Substitutions at the interface of a nanobody designed against YlxQ

The starting design is a nanobody of 118 residues, modelled with all three of its complementarity-determining regions (CDRs) against the putative ribosomal protein YlxQ from Erysipelotrichales. Every structure and binding outcome described here comes from prediction, and none from measurement. Residues are numbered sequentially along each chain, without an antibody numbering scheme.

Target sequence: MSNFLNTLGLASRARKIVTGETLINKIRSNEVHFVIIATDASDNTKKKLTDKCTSYNVDYIITSNIDELSKAVGKNNRVALGIQDAGFAKNLKEKIGG

Starting design: QVQLQESGGGLVQAGGSLRLSCAASGYTFGIYYIGWYRQAPGKEREFVAAIRFTTRTEYADSVKGRFTISRDNAKNTVYLQMNSLKPEDTAVYYCAAPVVPTGPEWYWGQGTQVTVSS

The predicted pose of the binder on its target:
Amino acid sequence: MSNFLNTLGLASRARKIVTGETLINKIRSNEVHFVIIATDASDNTKKKLTDKCTSYNVDYIITSNIDELSKAVGKNNRVALGIQDAGFAKNLKEKIGG
Amino acid sequence: QVQLQESGGGLVQAGGSLRLSCAASGYTFGIYYIGWYRQAPGKEREFVAAIRFTTRTEYADSVKGRFTISRDNAKNTVYLQMNSLKPEDTAVYYCAAPVVPTGPEWYWGQGTQVTVSS
């Protein structure tokens, strides 16, 4: 977990994280390579984001929680994070499972 | 709770093929990683193959080119196609997945025996 969250922090400091109201538009424009959704995001948020990711062939996971994801990127109340860099996205995906 | 069930093991002659299945049920957070591991008598459990998401595959060097991992999302099932089997592939094969995709705890299946005769 800490290697995953540390990599999120690095991506945030490199300004490669999109969040909030623009996330869905960035998914639609193919600027997002990976999406992380908090386990405690609402069912409506999860459905909306997972449907968009599926429609635009963007990998996603549902993991962690709002508090941990928000702290990792130095923000508050972030229910989902989009990774705008292919290198960071690949690195994060490789930390799932092992 | 999540359960992983392996099937498809058996006895096969060297050079033959076998397809293992790992059926997953009860997953709360989705299944983003399933790995196959094997353990021969008197040896440590070793990594064989894994699939992340739907298409990102990884293989141990000893099985590259002979084994193929794949996934059927509709059935929540992961397959291990094992071709050109050798006696040294004889082992109990397990599938495993993390309890939380980025967490340290794992679910393991019960295992399925694969025996490759010369």

In CDR1, Phe29 rests on the target's Thr39, Tyr32 lies against Ile61 and hydrogen-bonds to the backbone of Ile62, and Tyr33 covers Ile96 and Gly97 near the target's C-terminus. In CDR2, Arg52 leans on the target's Glu94 and hydrogen-bonds to the backbone of Ile96, Phe53 meets Phe34, Lys93 and Ile96, and Arg56 lies along Lys93. In CDR3, Pro101 sits on the target's Thr63 and shares a backbone hydrogen bond with Gly97, on which Trp106 also rests. The binder's Thr102 contacts Met1 and Phe4, and hydrogen-bonds to Thr63 and the backbone of Met1. Each variant is made from, and compared with, the best design so far, termed the reference.

Due to the substitution of Pro101 to Thr in CDR3, the predicted interaction is severely undermined. The variant has no reliable pose, so neither the contact with the target's Thr63 nor the backbone bond to Gly97 can be traced. Proline restricts the backbone in a way threonine cannot, and that restraint may hold the loop in shape.

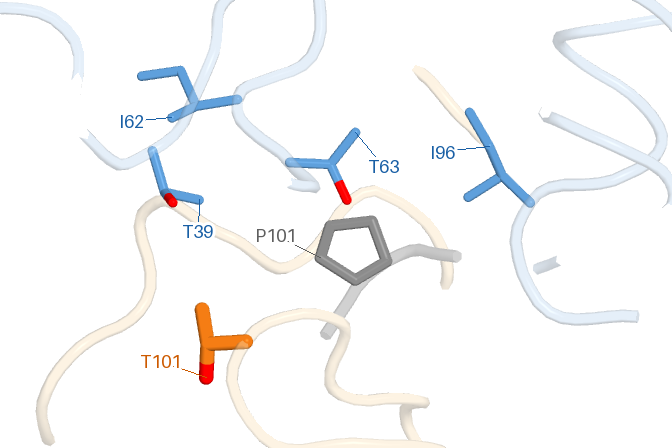
Pro101 to Thr, overlaid on the reference pose near the target's Thr39, Ile62, Thr63 and Ile96, with the old side chain gray, the new one orange and target residues blue. Throughout, dashed lines are the polar contacts of just the one model drawn; the text follows the consensus of the predictions, so the two can differ.

Given Tyr33 to Asn in CDR1, the variant is expected to fall far short of the reference in binding the target. The tyrosine ring covers the target's Ile96 and Gly97, whereas the asparagine variant cannot be placed with confidence. Glycine leaves its backbone open to a flat ring, and a short, polar amide is probably a poor replacement for such a cover.

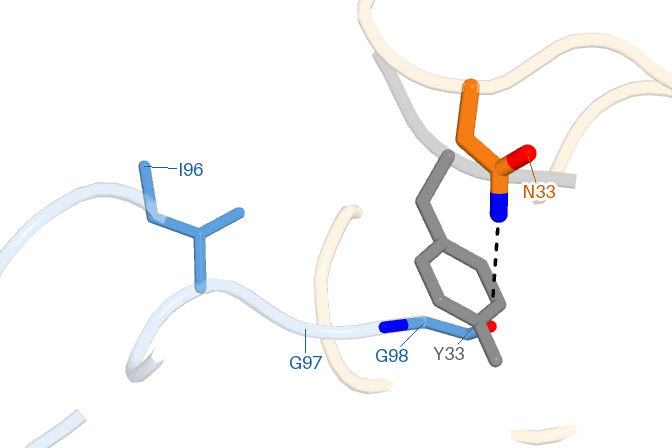
Tyr33 to Asn, with the target's Ile96, Gly97 and Gly98.

Per the model, pairing Tyr33 to Arg with Pro101 to Lys probably impairs recognition of the target. Flexible, charged chains replace the rings that meet the target's Ile96, Gly97 and Thr63, and no dependable pose results. Either substitution could be responsible. The contacts do not explain why the decline is milder than for the single substitutions already tried at these positions.

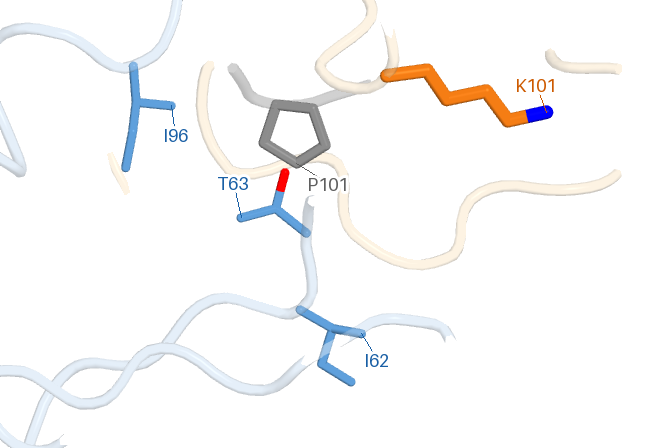
Pro101 to Lys, overlaid on the reference pose near the target's Ile62, Thr63 and Ile96.

For binding to the target, Pro101 to Leu is predicted to be very harmful. Leucine keeps the position nonpolar, yet the model finds no convincing arrangement to replace the one in which proline meets the target's Thr63 and Gly97. Hydrophobicity alone therefore seems insufficient, and the starting design remains the reference.

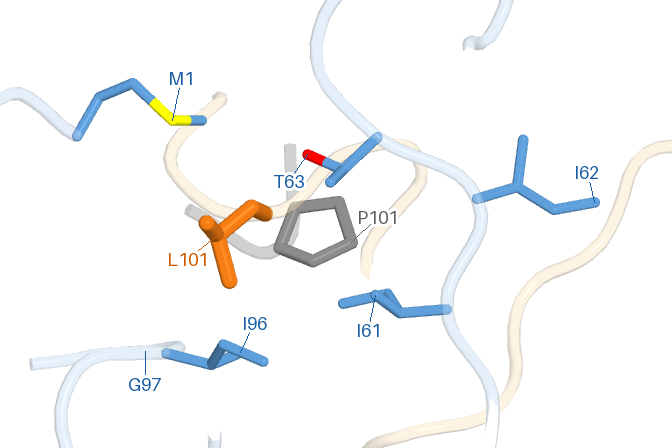
Pro101 to Leu, with the target's Met1, Ile61, Ile62, Thr63, Ile96 and Gly97.

Due to Tyr32 to Val in CDR1 together with Arg56 to Gln in CDR2, the modelled interaction is reinforced. Val32 gives up the tyrosine's hydrogen bond to the backbone of the target's Ile62, but keeps the contact with Ile61 and adds one with Ile96. Gln56 only grazes the target's Asp59 and Lys93, where arginine lay against Lys93. A compact, branched side chain may fit well between the isoleucines, and removing a positive charge beside a lysine may relieve repulsion, but the two effects cannot be separated. Both substitutions are carried forward in the new reference.

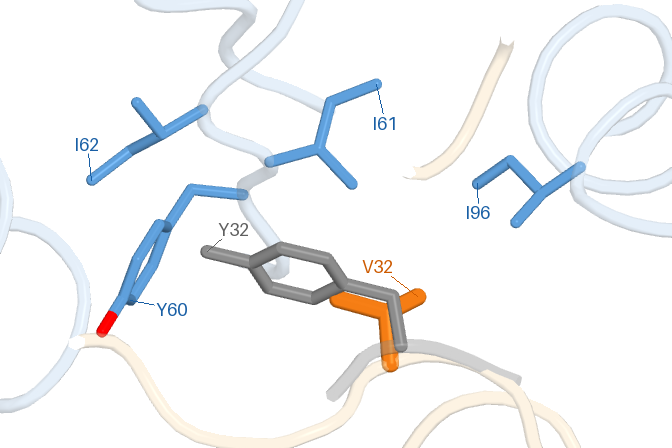
Tyr32 to Val, with the target's Tyr60, Ile61, Ile62 and Ile96.

Given Pro101 to Leu, now in this new background, the variant is expected to bind far less well than the reference. Here the pose shifts. Proline contacts the target's Ile61 and Thr63 and bonds to the backbone of Gly97, while leucine rests on Ile96 instead. The binder's Val32 loses Ile96, and Tyr33 loses both Ile96 and Gly97. A new hydrogen bond from the binder's Thr54 to the target's Asp59 evidently does not compensate, which suggests that proline helps to seat CDR1 as well as its own loop.

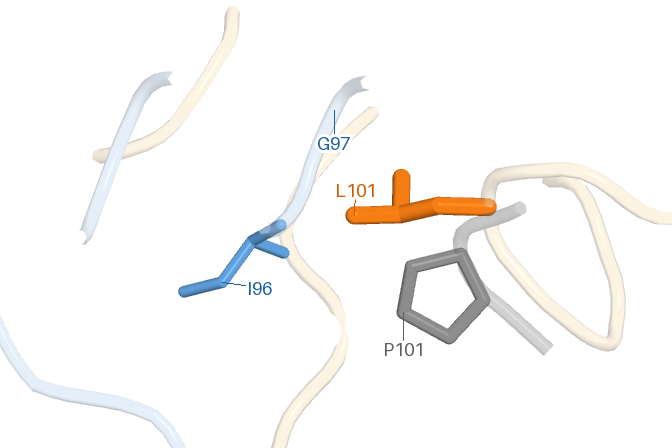
Pro101 to Leu, with the reference binder overlaid on the variant's pose near the target's Ile96 and Gly97.

Per the model, Pro101 to Trp combined with Thr102 to His probably impairs recognition severely. In the reference these CDR3 neighbours link the target's Met1 and Phe4 to Ile61, Thr63 and Gly97; the variant has no trustworthy pose. Two larger rings may crowd this junction, and histidine lacks the threonine hydroxyl suited to bonding with Thr63. Since other replacements of proline are damaging alone, the cost of the histidine is unknown.

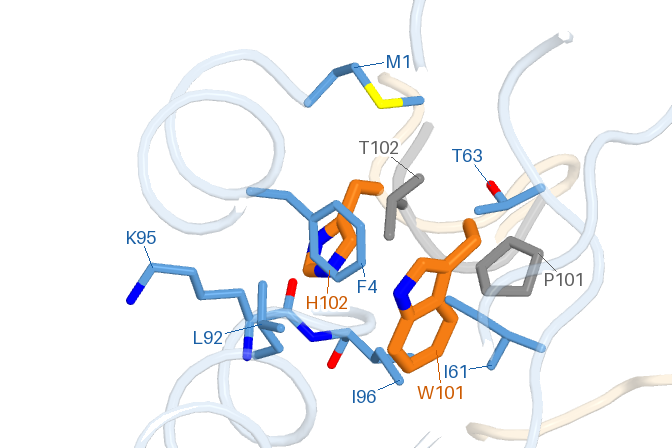
Pro101 to Trp and Thr102 to His, overlaid on the reference pose near the target's Met1, Phe4, Ile61, Thr63, Leu92, Lys95 and Ile96.

For binding to the target, Phe53 to Pro in CDR2 is computed to be highly detrimental. The phenyl ring occupies a largely nonpolar site formed by the target's Phe34, Ile61 and Ile96 and bordered by Asp59 and Lys93. With proline, the binder's placement becomes uncertain. Its small ring probably cannot fill the site, and it may also distort the loop.

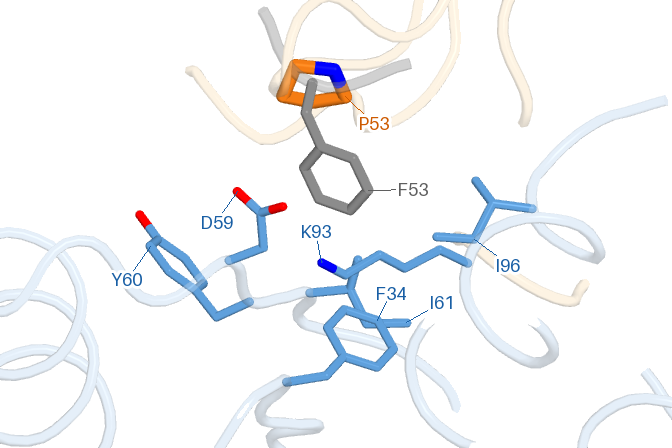
Phe53 to Pro, overlaid on the reference pose near the target's Phe34, Asp59, Tyr60, Ile61, Lys93 and Ile96.

Due to Phe29 to Leu in CDR1, the predicted interaction is greatly weakened. In the current reference Phe29 lies against the target's Ile62, and the leucine variant yields no credible pose. That contact alone hardly explains so large a loss from a conservative substitution. The aromatic ring may also support the conformation of CDR1.

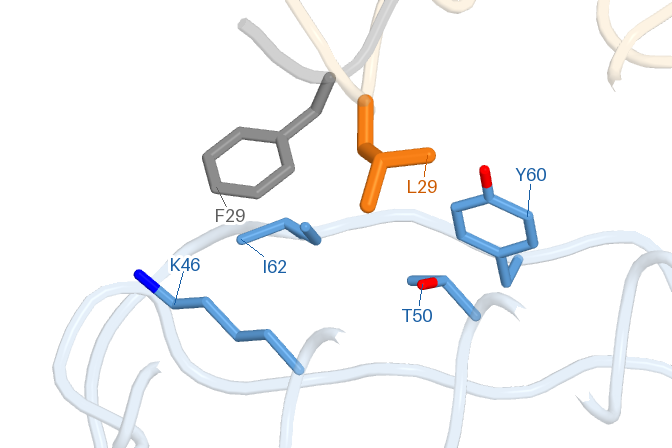
Phe29 to Leu, with the target's Lys46, Thr50, Tyr60 and Ile62.

Given Arg52 to Phe in CDR2, the variant is expected to trail the reference by a wide margin. Arginine here rests on the target's Glu94 and hydrogen-bonds to the backbone of Lys93, Glu94 and Ile96, where a helix ends. Such exposed carbonyl groups suit a positively charged donor. A phenyl ring offers neither charge nor donors, which plausibly explains why no firm pose emerges.

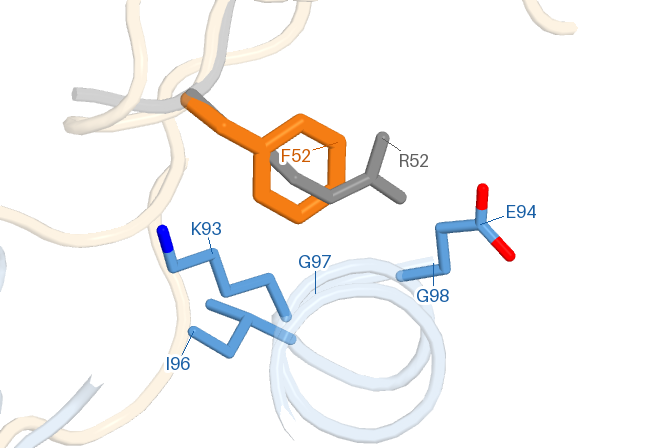
Arg52 to Phe, overlaid on the reference pose near the target's Lys93, Glu94, Ile96, Gly97 and Gly98.

Per the model, Val100 to Leu in CDR3 probably enhances recognition of the target. Valine only brushes the target's Thr63, while the longer leucine reaches Thr39, Ile62, Thr63 and Ser64, though still lightly. The binder's Thr102 also gains a packing contact with Thr63. The benefit may come from better seating of the loop as much as from leucine itself. This variant becomes the reference, carrying Val32, Gln56 and Leu100.

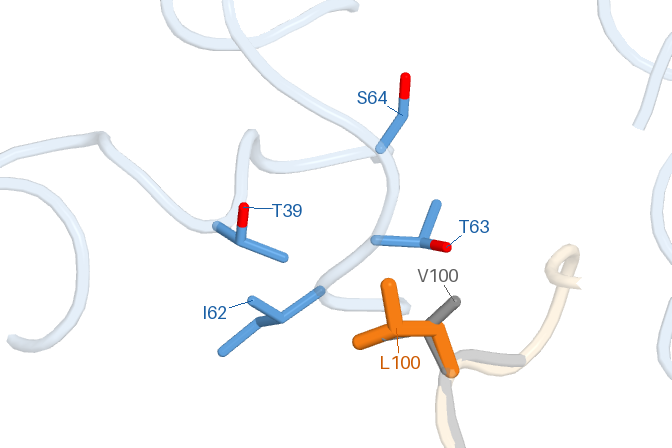
Val100 to Leu, with the target's Thr39, Ile62, Thr63 and Ser64.

For binding to the target, Tyr33 to Gln together with Arg52 to Tyr is predicted to be strongly unfavorable. The pair removes both the ring over the target's Ile96 and Gly97 and the arginine bonded to the adjacent backbone, and the complex is no longer modelled with confidence. Tyrosine's hydroxyl is unlikely to replace a guanidinium group. Neither substitution is isolated, although the result agrees with the earlier losses at both positions.

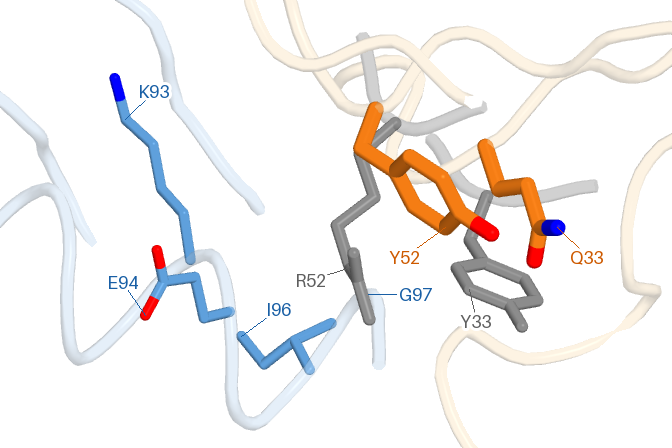
Tyr33 to Gln and Arg52 to Tyr, with the target's Lys93, Glu94, Ile96 and Gly97.

Due to Gly103 to His in CDR3, the computed interaction is badly undermined. Glycine makes only marginal contact with the target's Met1, so lost contact does little to explain why the variant lacks a reliable pose. The loop may need a backbone conformation that favors glycine, or there may be no room for a side chain.

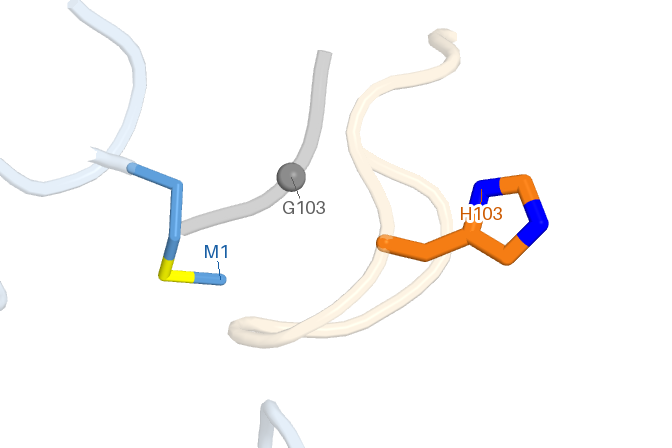
Gly103 to His, overlaid on the reference pose near the target's Met1.

Given the binder's Pro98 to Gly in CDR3, the variant is expected to fall well below the reference in binding. This proline scarcely reaches the target's Gly97, yet without it the binder has no settled placement. Its role is probably structural, stiffening the base of the loop ahead of the residues that engage the target.

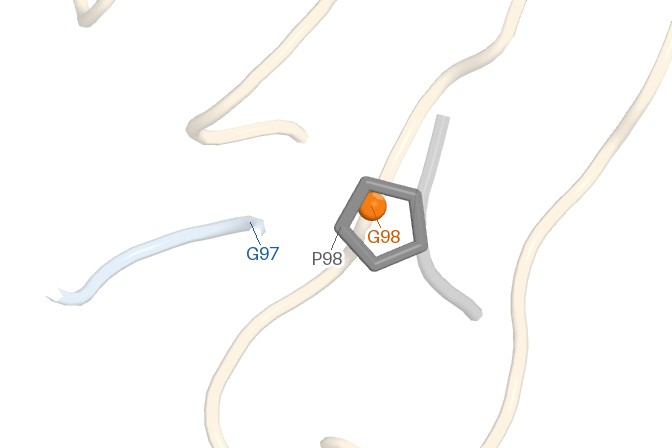
The binder's Pro98 to Gly, overlaid on the reference pose near the target's Gly97.

Per the model, Phe29 to Pro with Gly103 to Ala probably does great damage to recognition. Phe29 now contacts the target's Lys46 as well as Ile62, and Gly103 lies just within reach of Met1, but the variant gives no pose to compare. Both positions have already proved sensitive. Loss of the aromatic ring could suffice, so whether alanine alone is tolerated remains open.

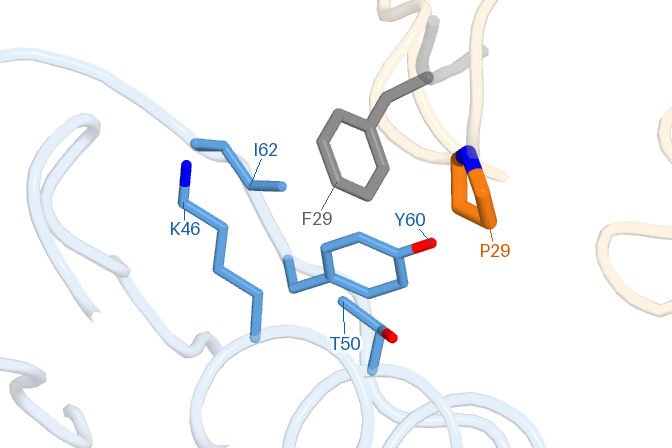
Phe29 to Pro, with the target's Lys46, Thr50, Tyr60 and Ile62.

For binding to the target, Leu100 to Tyr alongside Trp106 to Gly is predicted to be very costly. These CDR3 substitutions enlarge the residue that skims the target's Thr39 and Ile62 to Ser64, and strip away the indole that lies on Gly97. The resulting pose is unreliable. Crowding by tyrosine, loss of the tryptophan surface, or both could account for this.

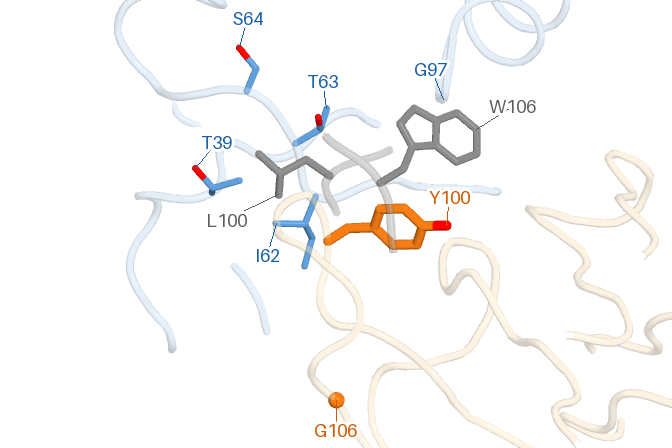
Leu100 to Tyr and Trp106 to Gly, with the target's Thr39, Ile62, Thr63, Ser64 and Gly97.

Due to the binder's Pro98 to Lys, the modelled interaction is sharply weakened. Again a residue with only a faint contact to the target's Gly97 is replaced, and again no confident placement follows. That a long, charged side chain fares as poorly as glycine supports the inference that proline's backbone restraint is what matters.

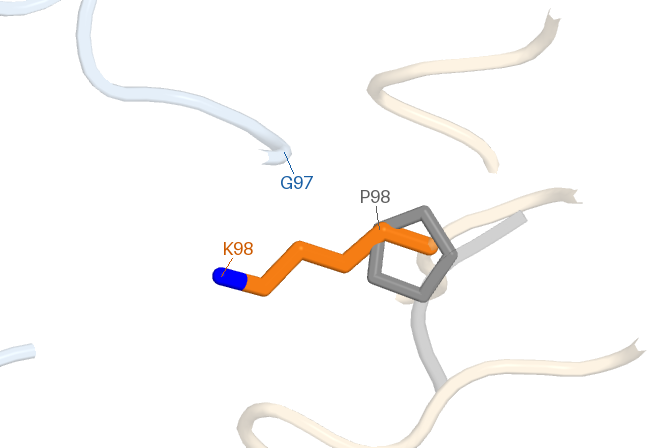
The binder's Pro98 to Lys, overlaid on the reference pose near the target's Gly97.

The best design overall carries Tyr32 to Val, Arg56 to Gln and Val100 to Leu. It is predicted to bind far better than the starting design, although its interface is modelled with only moderate confidence.

Final design: QVQLQESGGGLVQAGGSLRLSCAASGYTFGIVYIGWYRQAPGKEREFVAAIRFTTQTEYADSVKGRFTISRDNAKNTVYLQMNSLKPEDTAVYYCAAPVLPTGPEWYWGQGTQVTVSS

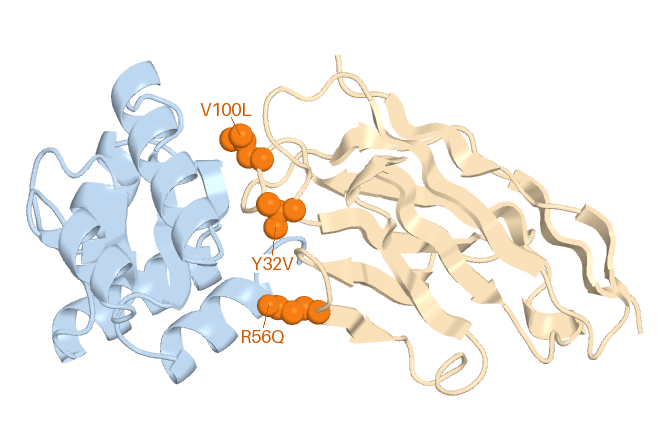
The whole final complex, with the target pale blue, the binder pale orange and the side chains that differ from the start as orange spheres.

The predictions favor a binder that covers the target's nonpolar surface around Phe34, Ile61 and Ile96 while satisfying the exposed backbone near its C-terminus. Aromatic side chains suit binder position 53 in the nonpolar site, position 33 over Ile96 and Gly97, and position 29 against Lys46 and Ile62. Position 52 calls for arginine, which donates hydrogen bonds at the helix end. In CDR3, proline is preferred at 98 and 101 and glycine at 103, probably for loop shape. Thr102 and Trp106 also carry the interface, though neither is varied alone.

The predicted gains come from a compact aliphatic residue at 32 paired with a neutral one at 56, and from a modestly longer aliphatic residue at 100. The models argue against shrinking the aromatic residues or making them polar, exchanging Arg52 for a ring, and replacing the CDR3 prolines or glycine, even where these make little contact with the target.